Student: A tyrosine on one of the target's helices, with a phenylalanine and an arginine a turn away, marks the site. The target is a MerR family transcriptional regulator from Chloroflexota, possibly just one domain, and the binder is a 69-residue minibinder.

Target sequence: MYLTMQEVAELTGISAYTIRFYEKSGILPRIERSESGIRRFSEADVACLRYIADFKKTGMALEDIAPLIAEISRYGCILNKYEQGEATEQSVIKRYQLLREQQQRLLEQRENLDRMLAEVGRKLERYERHFAAQSALAASGASAKESIER

Starting binder: GEANLVVVRSPDGLRGVLFYVDQLGDLHAVKEEADLAKAKRIIVIYEDEETDEYEVVDVTEEEAKAYLQ

Co-folded model of the target and the binder:
């Protein structure tokens, strides 16, 4: 199944200008064109766009996202290029180091989020105890009022 | 509708739109001169709507200011 630029923009929420920018900058693989010259986006192309969006949600700069997208796309995976004679061992080592650095960044973000969730959770527990106490007080007050009126 | 886009014309008459790329690499339409201080890159994206072809052209801050006048 192939999609047009408009359909992809609507599906992903990424503007057509941004998609064109990604294509021209090389972060998005070159998009196939029909015989009439119209872009045909594959499911793999849409997946790349969704990965870009997901990595951006972590605050990652586009220059750091680009090598991750290359690895995911398989055609830009540096080990595949090395096996085909299109990359050096130095470039493999550089890519590995970049991936390690991004993994570490993401792990640190997860730890920070876990701490924030724990703090918010503790606050929510206090409010929930308050609401439970209010419900119990209202139920007890209704019972007490009924008993008194008897 | 893309109100507030800064439209520029190439010497060949192509319609372009002025953007800046921020420090994270995100693309933003330029709306005013103050936006240029946020820019890592300032670009014009020219497109031919009939052929669905486009070109990204880097511009200087001076050129961008001229377009904003």
């Amino acid at each position: 199944m192939y999609l047009t630029m408009q359909e992809v923009a609507e599906l992903t929420g990424i503007s057509a200008y941004t998609i064109r920018f990604y294509e021209k900058s090389g972060i998005l693989p070159r998009i196939e064109r029909s015989e009439s010259g119209i872009r045909r986006f594959s499911e793999a192309d849409v997946a790349c766009l969704r990965y870009i969006a997901d990595f951006k949600k972590t605050g990652m700069a586009l220059e750091d996202i680009a090598p991750l997208i290359a690895e995911i796309s398989r055609y830009g995976c540096i080990l595949n290029k090395y096996e085909q004679g299109e990359a050096t061992e130095q470039s493999v080592i550089k890519r590995y180091q970049l991936l390690r650095e991004q993994q570490q960044r993401l792990l640190e973000q997860r730890e920070n989020l876990d701490r924030m969730l724990a703090e918010v959770g503790r606050k929510l527990e206090r409010y929930e105890r308050h609401f439970a106490a209010q419900s119990a007080l209202a139920a007890s007050g209704a019972s007490a009022k009924e008993s008194i009126e008897r | 509708g893309e109100a507030n886009l800064v439209v520029v014309r190439s010497p060949d008459g192509l319609r372009g739109v002025l953007f800046y790329v921020d420090q994270l690499g995100d693309l933003h339409a330029v709306k005013e001169e103050a936006d240029l201080a946020k820019a890592k890159r300032i670009i014009v994206i020219y497109e031919d709507e009939e052929t669905d072809e486009y070109e990204v052209v880097d511009v200087t801050e001076e050129e961008a200011k001229a377009y904003l006048q």

Tutor: That tyrosine is the target's Tyr17, and its neighbors are Phe21 and Arg20. The binder meets them with its strands. Every structure and every change in binding here is a computed prediction, unconfirmed by measurement.

Student: The first step is V56F. The binder's Val56, on strand 5, rests against target Lys24. Where is the variant predicted to stand relative to the start?

Tutor: Ahead, so it becomes the current lead. Phe56 keeps target Lys24 and also reaches target Phe21. The larger ring probably covers more nonpolar surface, though a salt bridge to target Glu63 is lost elsewhere.

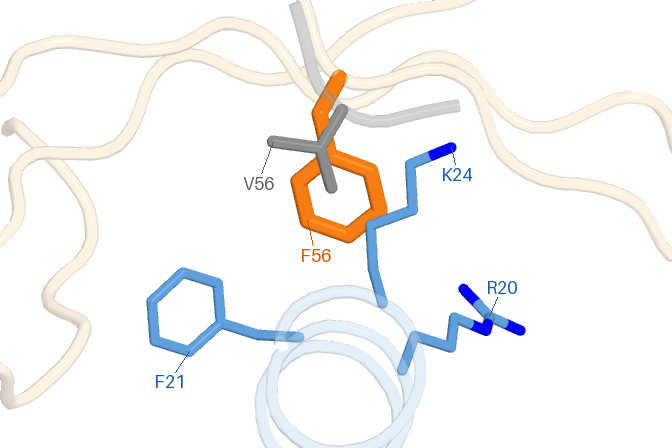
V56F beside target Arg20, Phe21 and Lys24, with the old side chain gray, the new one orange and target residues blue. These views use one predicted model apiece and draw its polar contacts as dashes; the text follows the consensus of the predictions, so the two can differ.

Student: Next come D26W and Y54Q. The binder's Asp26, on strand 3, forms a salt bridge with target Lys56, and its Tyr54, on strand 5, lies against target Arg20 and Arg39. Any predicted binding penalty?

Tutor: None; it's a large bonus, and both are carried forward. Trp26 nestles among target Tyr22, Ile52, Lys56, Ala61, Leu62 and Ile65, and hydrogen-bonds to the backbone of target Met60. Gln54 stays against target Arg20 and hydrogen-bonds to Arg39. Filling a largely hydrophobic pocket is a plausible cause, but this step cannot divide the credit.

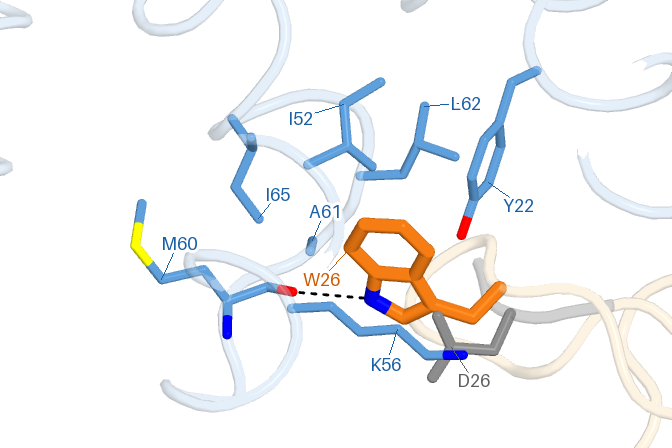
D26W among target Tyr22, Ile52, Lys56, Met60, Leu62 and Ile65.

Student: L27V shortens the binder's strand 3 leucine, which touches target Phe21. Claim: the variant and the current lead are predicted to bind about equally. True or false?

Tutor: False; the variant is predicted to bind far worse. Val27 still touches target Phe21, but the binder's Val21 loses that ring while its Ile43 gains it. A shorter, branched side chain may upset the local packing, though the contacts hardly explain so large a drop.

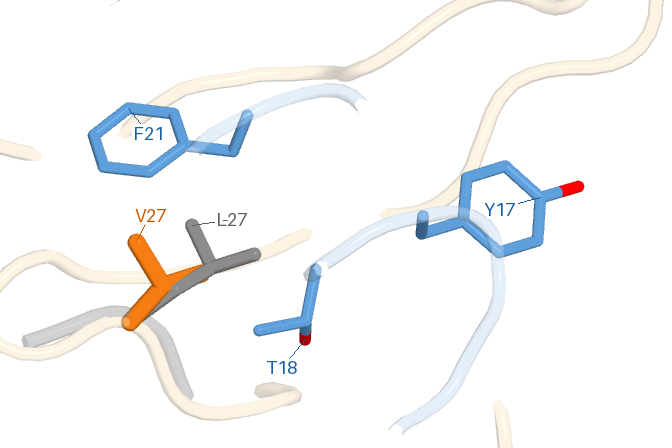
L27V near target Tyr17, Thr18 and Phe21.

Student: Now L24N with F56V. The binder's loop residue Leu24 touches target Ala61 and pairs backbones with target Leu62, while its Phe56 covers target Arg20, Phe21 and Lys24. Where does the prediction place this variant?

Tutor: Far behind the current lead. Asn24 keeps the leucine's contacts, but Val56 has no lasting hold on the target. Losing the ring probably contributes, as the first step suggests, and the asparagine's share is unknown.

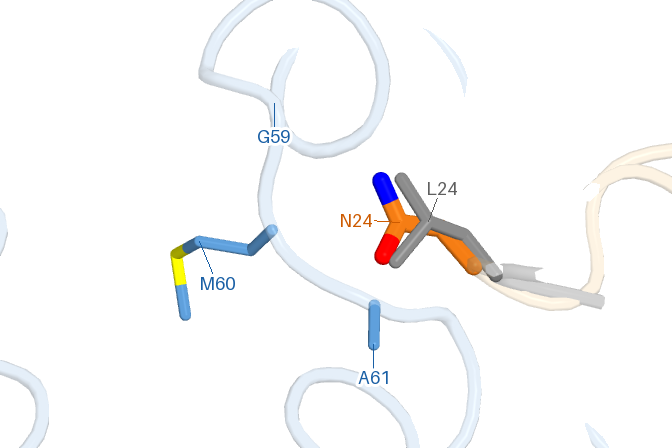
L24N beside target Gly59, Met60 and Ala61.

Student: W26D with F56V takes the binder's tryptophan out of its pocket and its phenylalanine off the patch around target Phe21. Is a binding penalty expected?

Tutor: Yes, a large one. Asp26 recovers the salt bridge to target Lys56 but leaves the rest of the pocket, and Val56 touches only target Phe21. An ion pair seems a poor trade for that much buried surface, although both positions change at once.

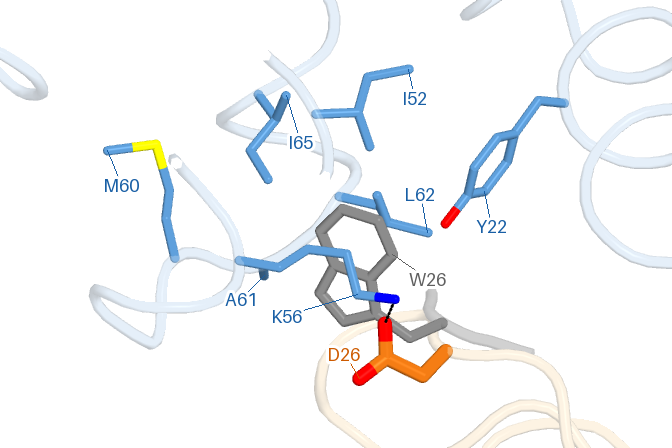
W26D among target Tyr22, Ile52, Lys56, Leu62 and Ile65.

Student: V17F enlarges the binder's strand 2 valine, which leans on target Tyr17. I claim it matches the current lead in predicted binding. True or false?

Tutor: True, about equal, and the lead stays. Phe17 meets the same tyrosine, and the binder's Leu5 joins in, but its Arg15 loses a hydrogen bond to that ring's residue. The gain and loss may cancel.

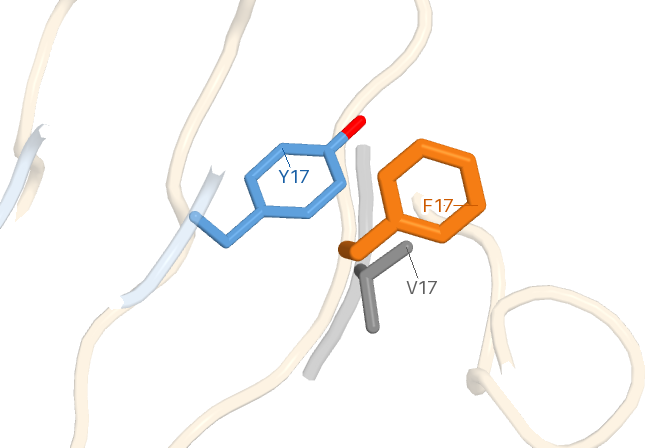
V17F against target Tyr17.

Student: E53N changes a binder glutamate on strand 5 with no regular target contact. How does it compare in the predictions?

Tutor: It is ahead, and becomes the current lead. Asn53 makes a backbone hydrogen bond to target Arg20, the binder's Gln54 also bonds to that arginine, and its Ile43 regains target Phe21. The benefit may be indirect, with the strand settling more favorably against the target.

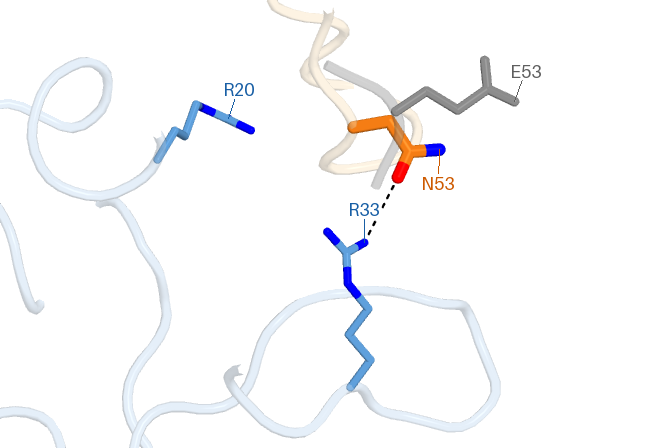
E53N near target Arg20 and Arg33.

Student: W26M, on its own, replaces the binder's tryptophan in the pocket by target Tyr22, Ile52 and Ile65. Any cost to predicted binding?

Tutor: Yes, a large penalty. Met26 reaches only target Lys56 and Leu62, and the hydrogen bond to the target's Met60 backbone disappears. This isolates the position: hydrophobic character alone is apparently insufficient, and the pocket seems to need the indole's breadth and perhaps its NH donor.

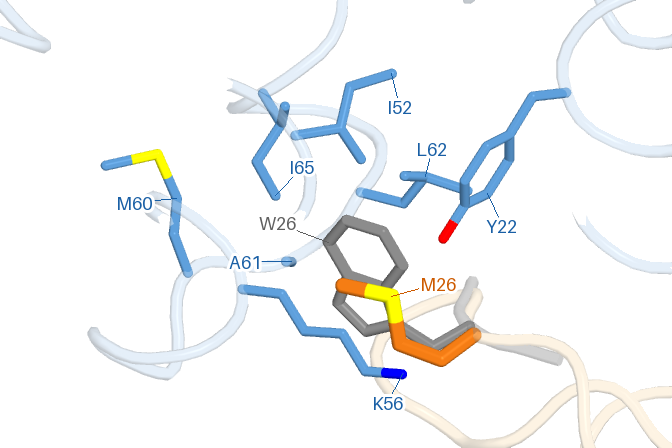
W26M among target Tyr22, Lys56, Met60, Leu62 and Ile65.

Student: Next are D52L and Q54W, on strand 5. The binder's Asp52 forms salt bridges with target Arg20 and Arg39 and also contacts target Arg33 and Ile38. Its Gln54 hydrogen-bonds to Arg20 and Arg39 too. True or false: predicted binding stays about equal?

Tutor: False; it is far worse. The model cannot place this variant reliably, so there are no new contacts to read. Hydrophobic side chains probably serve these arginines poorly, but neither substitution can be singled out.

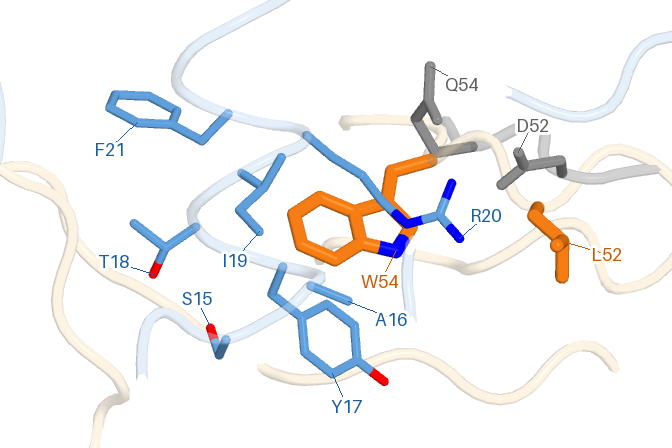
D52L and Q54W laid onto the earlier design's pose, near target Tyr17, Arg20 and Phe21.

Student: F56M swaps the binder's ring over target Arg20, Phe21 and Lys24 for a flexible chain. Where is it predicted to stand?

Tutor: Level with the current lead, which stays. Met56 still lies against target Phe21 and Lys24. Since valine does less well, reach and nonpolar bulk seem to matter more here than aromaticity.

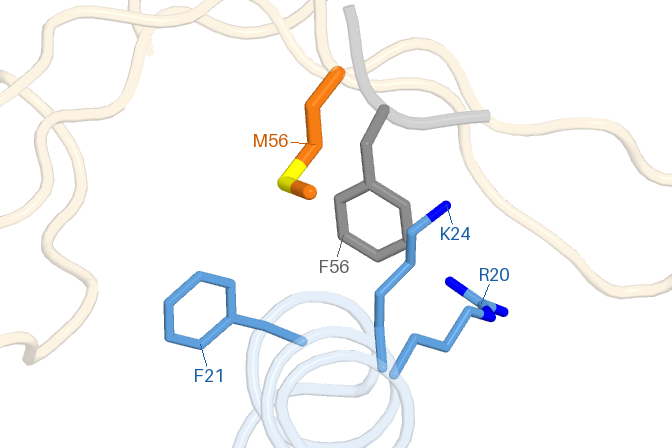
F56M beside target Arg20, Phe21 and Lys24.

Student: L24Y changes the binder's loop leucine, which touches target Ala61 and bonds to the backbone of target Leu62. Any predicted penalty?

Tutor: None, and no bonus either, so the lead is unchanged. Tyr24 makes the same contacts. The hydrogen bond uses only backbone atoms, and the ring apparently finds nothing extra.

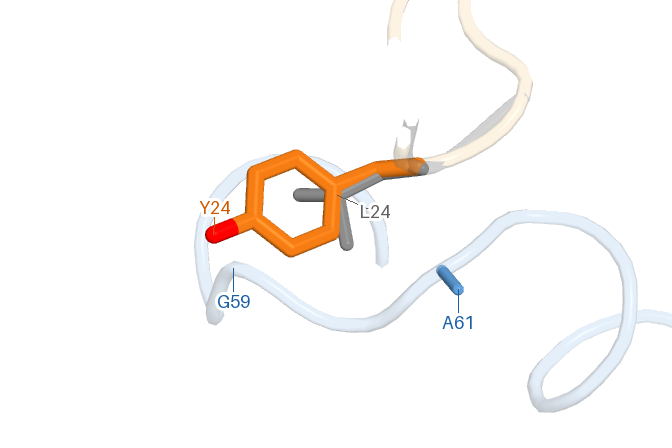
L24Y beside target Gly59 and Ala61.

Student: D52N removes the charge from the binder's aspartate that bridges to target Arg20 and Arg39. Claim: computed binding is about the same. True or false?

Tutor: False; the variant is predicted to bind worse. Asn52 keeps no consistent target contact, and the binder's Glu47 and Asn53 lose their bonds to target Arg20. With the shape nearly unchanged, the missing charge is the likely cause.

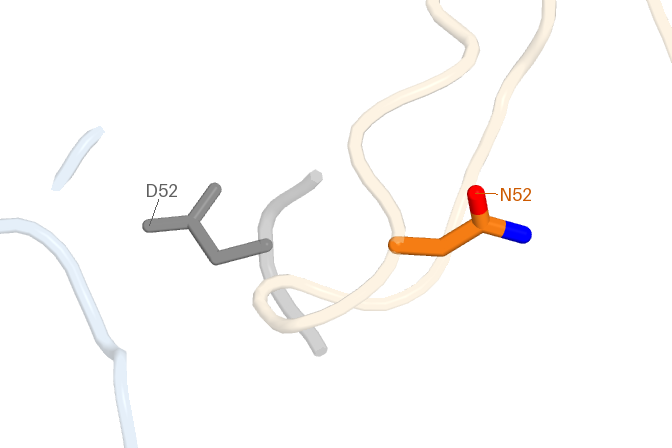
D52N, with the old binder laid onto the new pose and no target residue close enough to draw.

Student: Now F19K with E50R. The binder's Phe19, on strand 2, sits against target Tyr17, and its loop residue Glu50 just grazes target Ile38. Where does the prediction put them?

Tutor: Far behind, with no dependable arrangement of the complex. Target Tyr17 is left without that aromatic partner, and the binder gains positive charge facing an arginine-rich site. Either or both could be responsible.

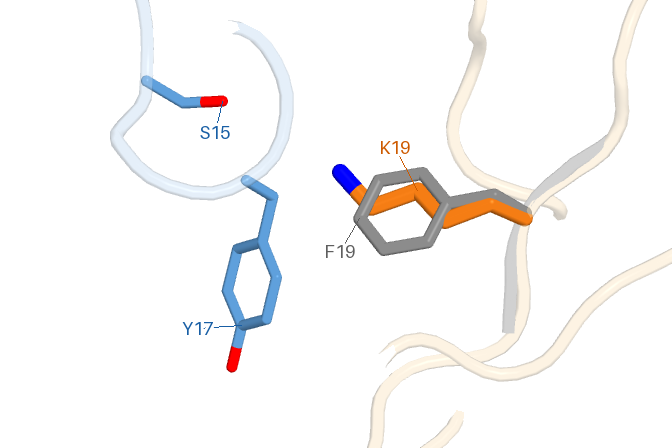
F19K laid onto the earlier design's pose, near target Ser15 and Tyr17.

Student: V17Y comes with N53K. The binder's Val17 touches target Tyr17, and its Asn53 has the backbone hydrogen bond to target Arg20. Is a penalty predicted?

Tutor: Yes, a large one. The binder's new tyrosine still touches target Tyr17, but binder Arg15, Ile45 and Glu47 lose contacts there, and Lys53 makes no stable contact. Phenylalanine is tolerated at position 17, so I suspect the added hydroxyl or the lysine's charge, without being able to separate them.

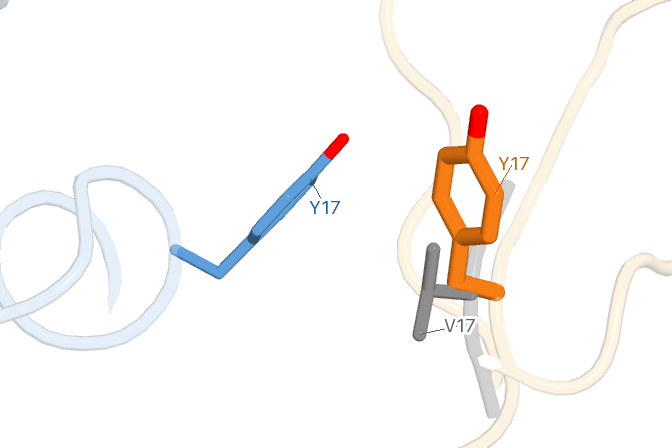
V17Y against target Tyr17.

Student: E47R reverses a charge on strand 4. The binder's Glu47 lies against target Tyr17 and Arg20, with a hydrogen bond to the first and a salt bridge to the second. True or false: the two designs are expected to bind about equally?

Tutor: False; the variant is expected to bind far worse. Arg47 finds no steady partner, and the binder shifts on the target. Repulsion from target Arg20 is a likely reason.

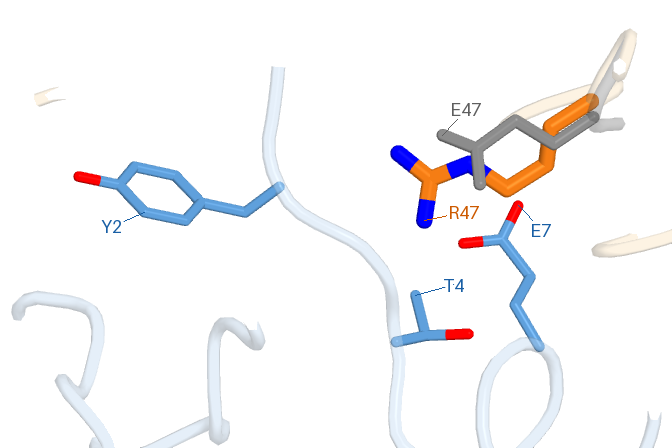
E47R, with the old binder laid onto the new pose, near target Tyr2, Thr4 and Glu7.

Student: D52E keeps the charge but lengthens the binder's side chain at target Arg20 and Arg39. Where does it stand in predicted binding?

Tutor: Behind the current lead. Glu52 forms salt bridges with target Arg30 and Arg33 instead, and the binder's Asn53 loses its bond to target Arg20. Taken with the asparagine result, this suggests that both charge and short length matter.

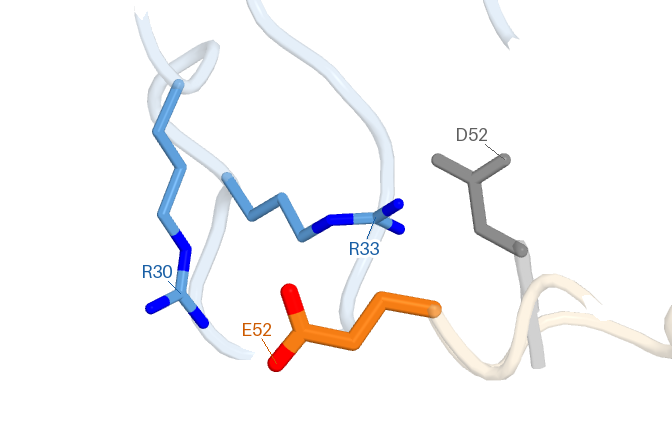
D52E, with the old binder laid onto the new pose, near target Arg30 and Arg33.

Student: E47Q neutralizes the binder's glutamate that contacts target Tyr17 and Arg20. Any predicted binding penalty?

Tutor: None, and no bonus, so the lead holds. Gln47 rests against both target residues and hydrogen-bonds to Arg20. A neutral acceptor seems able to replace the salt bridge here, whereas arginine cannot.

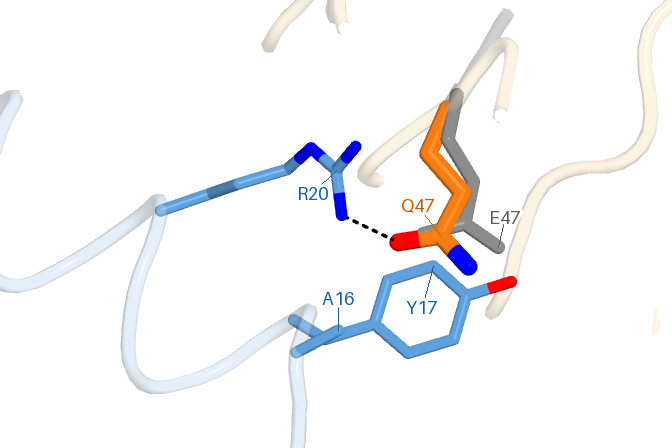
E47Q beside target Ala16, Tyr17 and Arg20.

Student: L24V comes with E50M. The binder's Leu24 contacts target Ala61 and Leu62, and its Glu50 only brushes target Ile38. Claim: predicted binding is about equal. True or false?

Tutor: False; it is far worse. Val24 preserves the leucine's contacts and Met50 has no persistent ones, while the binder's Glu47 and Asp52 lose their salt bridges to target Arg20. That disruption may explain the drop, but which substitution causes it is unclear.

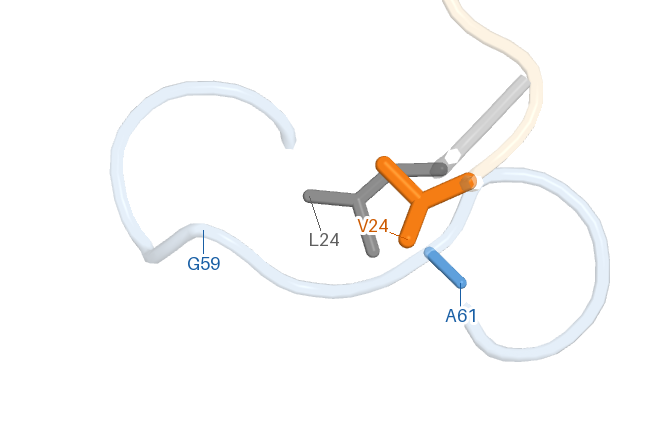
L24V beside target Gly59 and Ala61.

Student: Which design comes out best overall?

Tutor: The one carrying V56F, D26W, Y54Q and E53N. It is predicted to bind far better than the start, and its interface is modelled with confidence.

Final binder: GEANLVVVRSPDGLRGVLFYVDQLGWLHAVKEEADLAKAKRIIVIYEDEETDNQEFVDVTEEEAKAYLQ

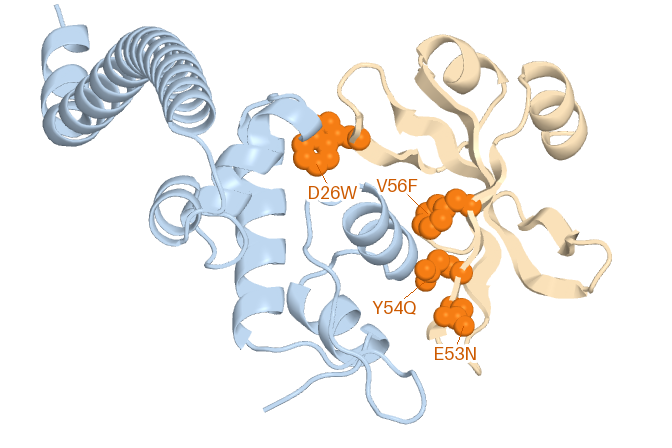
The final complex, with the target pale blue, the binder pale orange and side chains that differ from the start as orange spheres.

Student: So what does this target want from a binder?

Tutor: The predictions favor tryptophan at binder position 26, filling the pocket by target Tyr22, Ile52, Leu62 and Ile65 and bonding to the Met60 backbone. Over target Phe21, they favor phenylalanine or methionine at binder position 56 and leucine at 27. Against target Tyr17, the best design keeps Phe19, with valine or phenylalanine equally acceptable at 17.

Facing target Arg20 and Arg39, they favor a short, charged aspartate at binder position 52, asparagine at 53, and glutamate or glutamine at 47. The binder's Gln54 fits this network, though it is never tested alone. Leucine or tyrosine serves at binder position 24, where the backbone pairs with target Leu62.

They disfavor shrinking the hydrophobic anchors, neutralizing or lengthening the binder's Asp52, and putting positive charge near the target's arginines.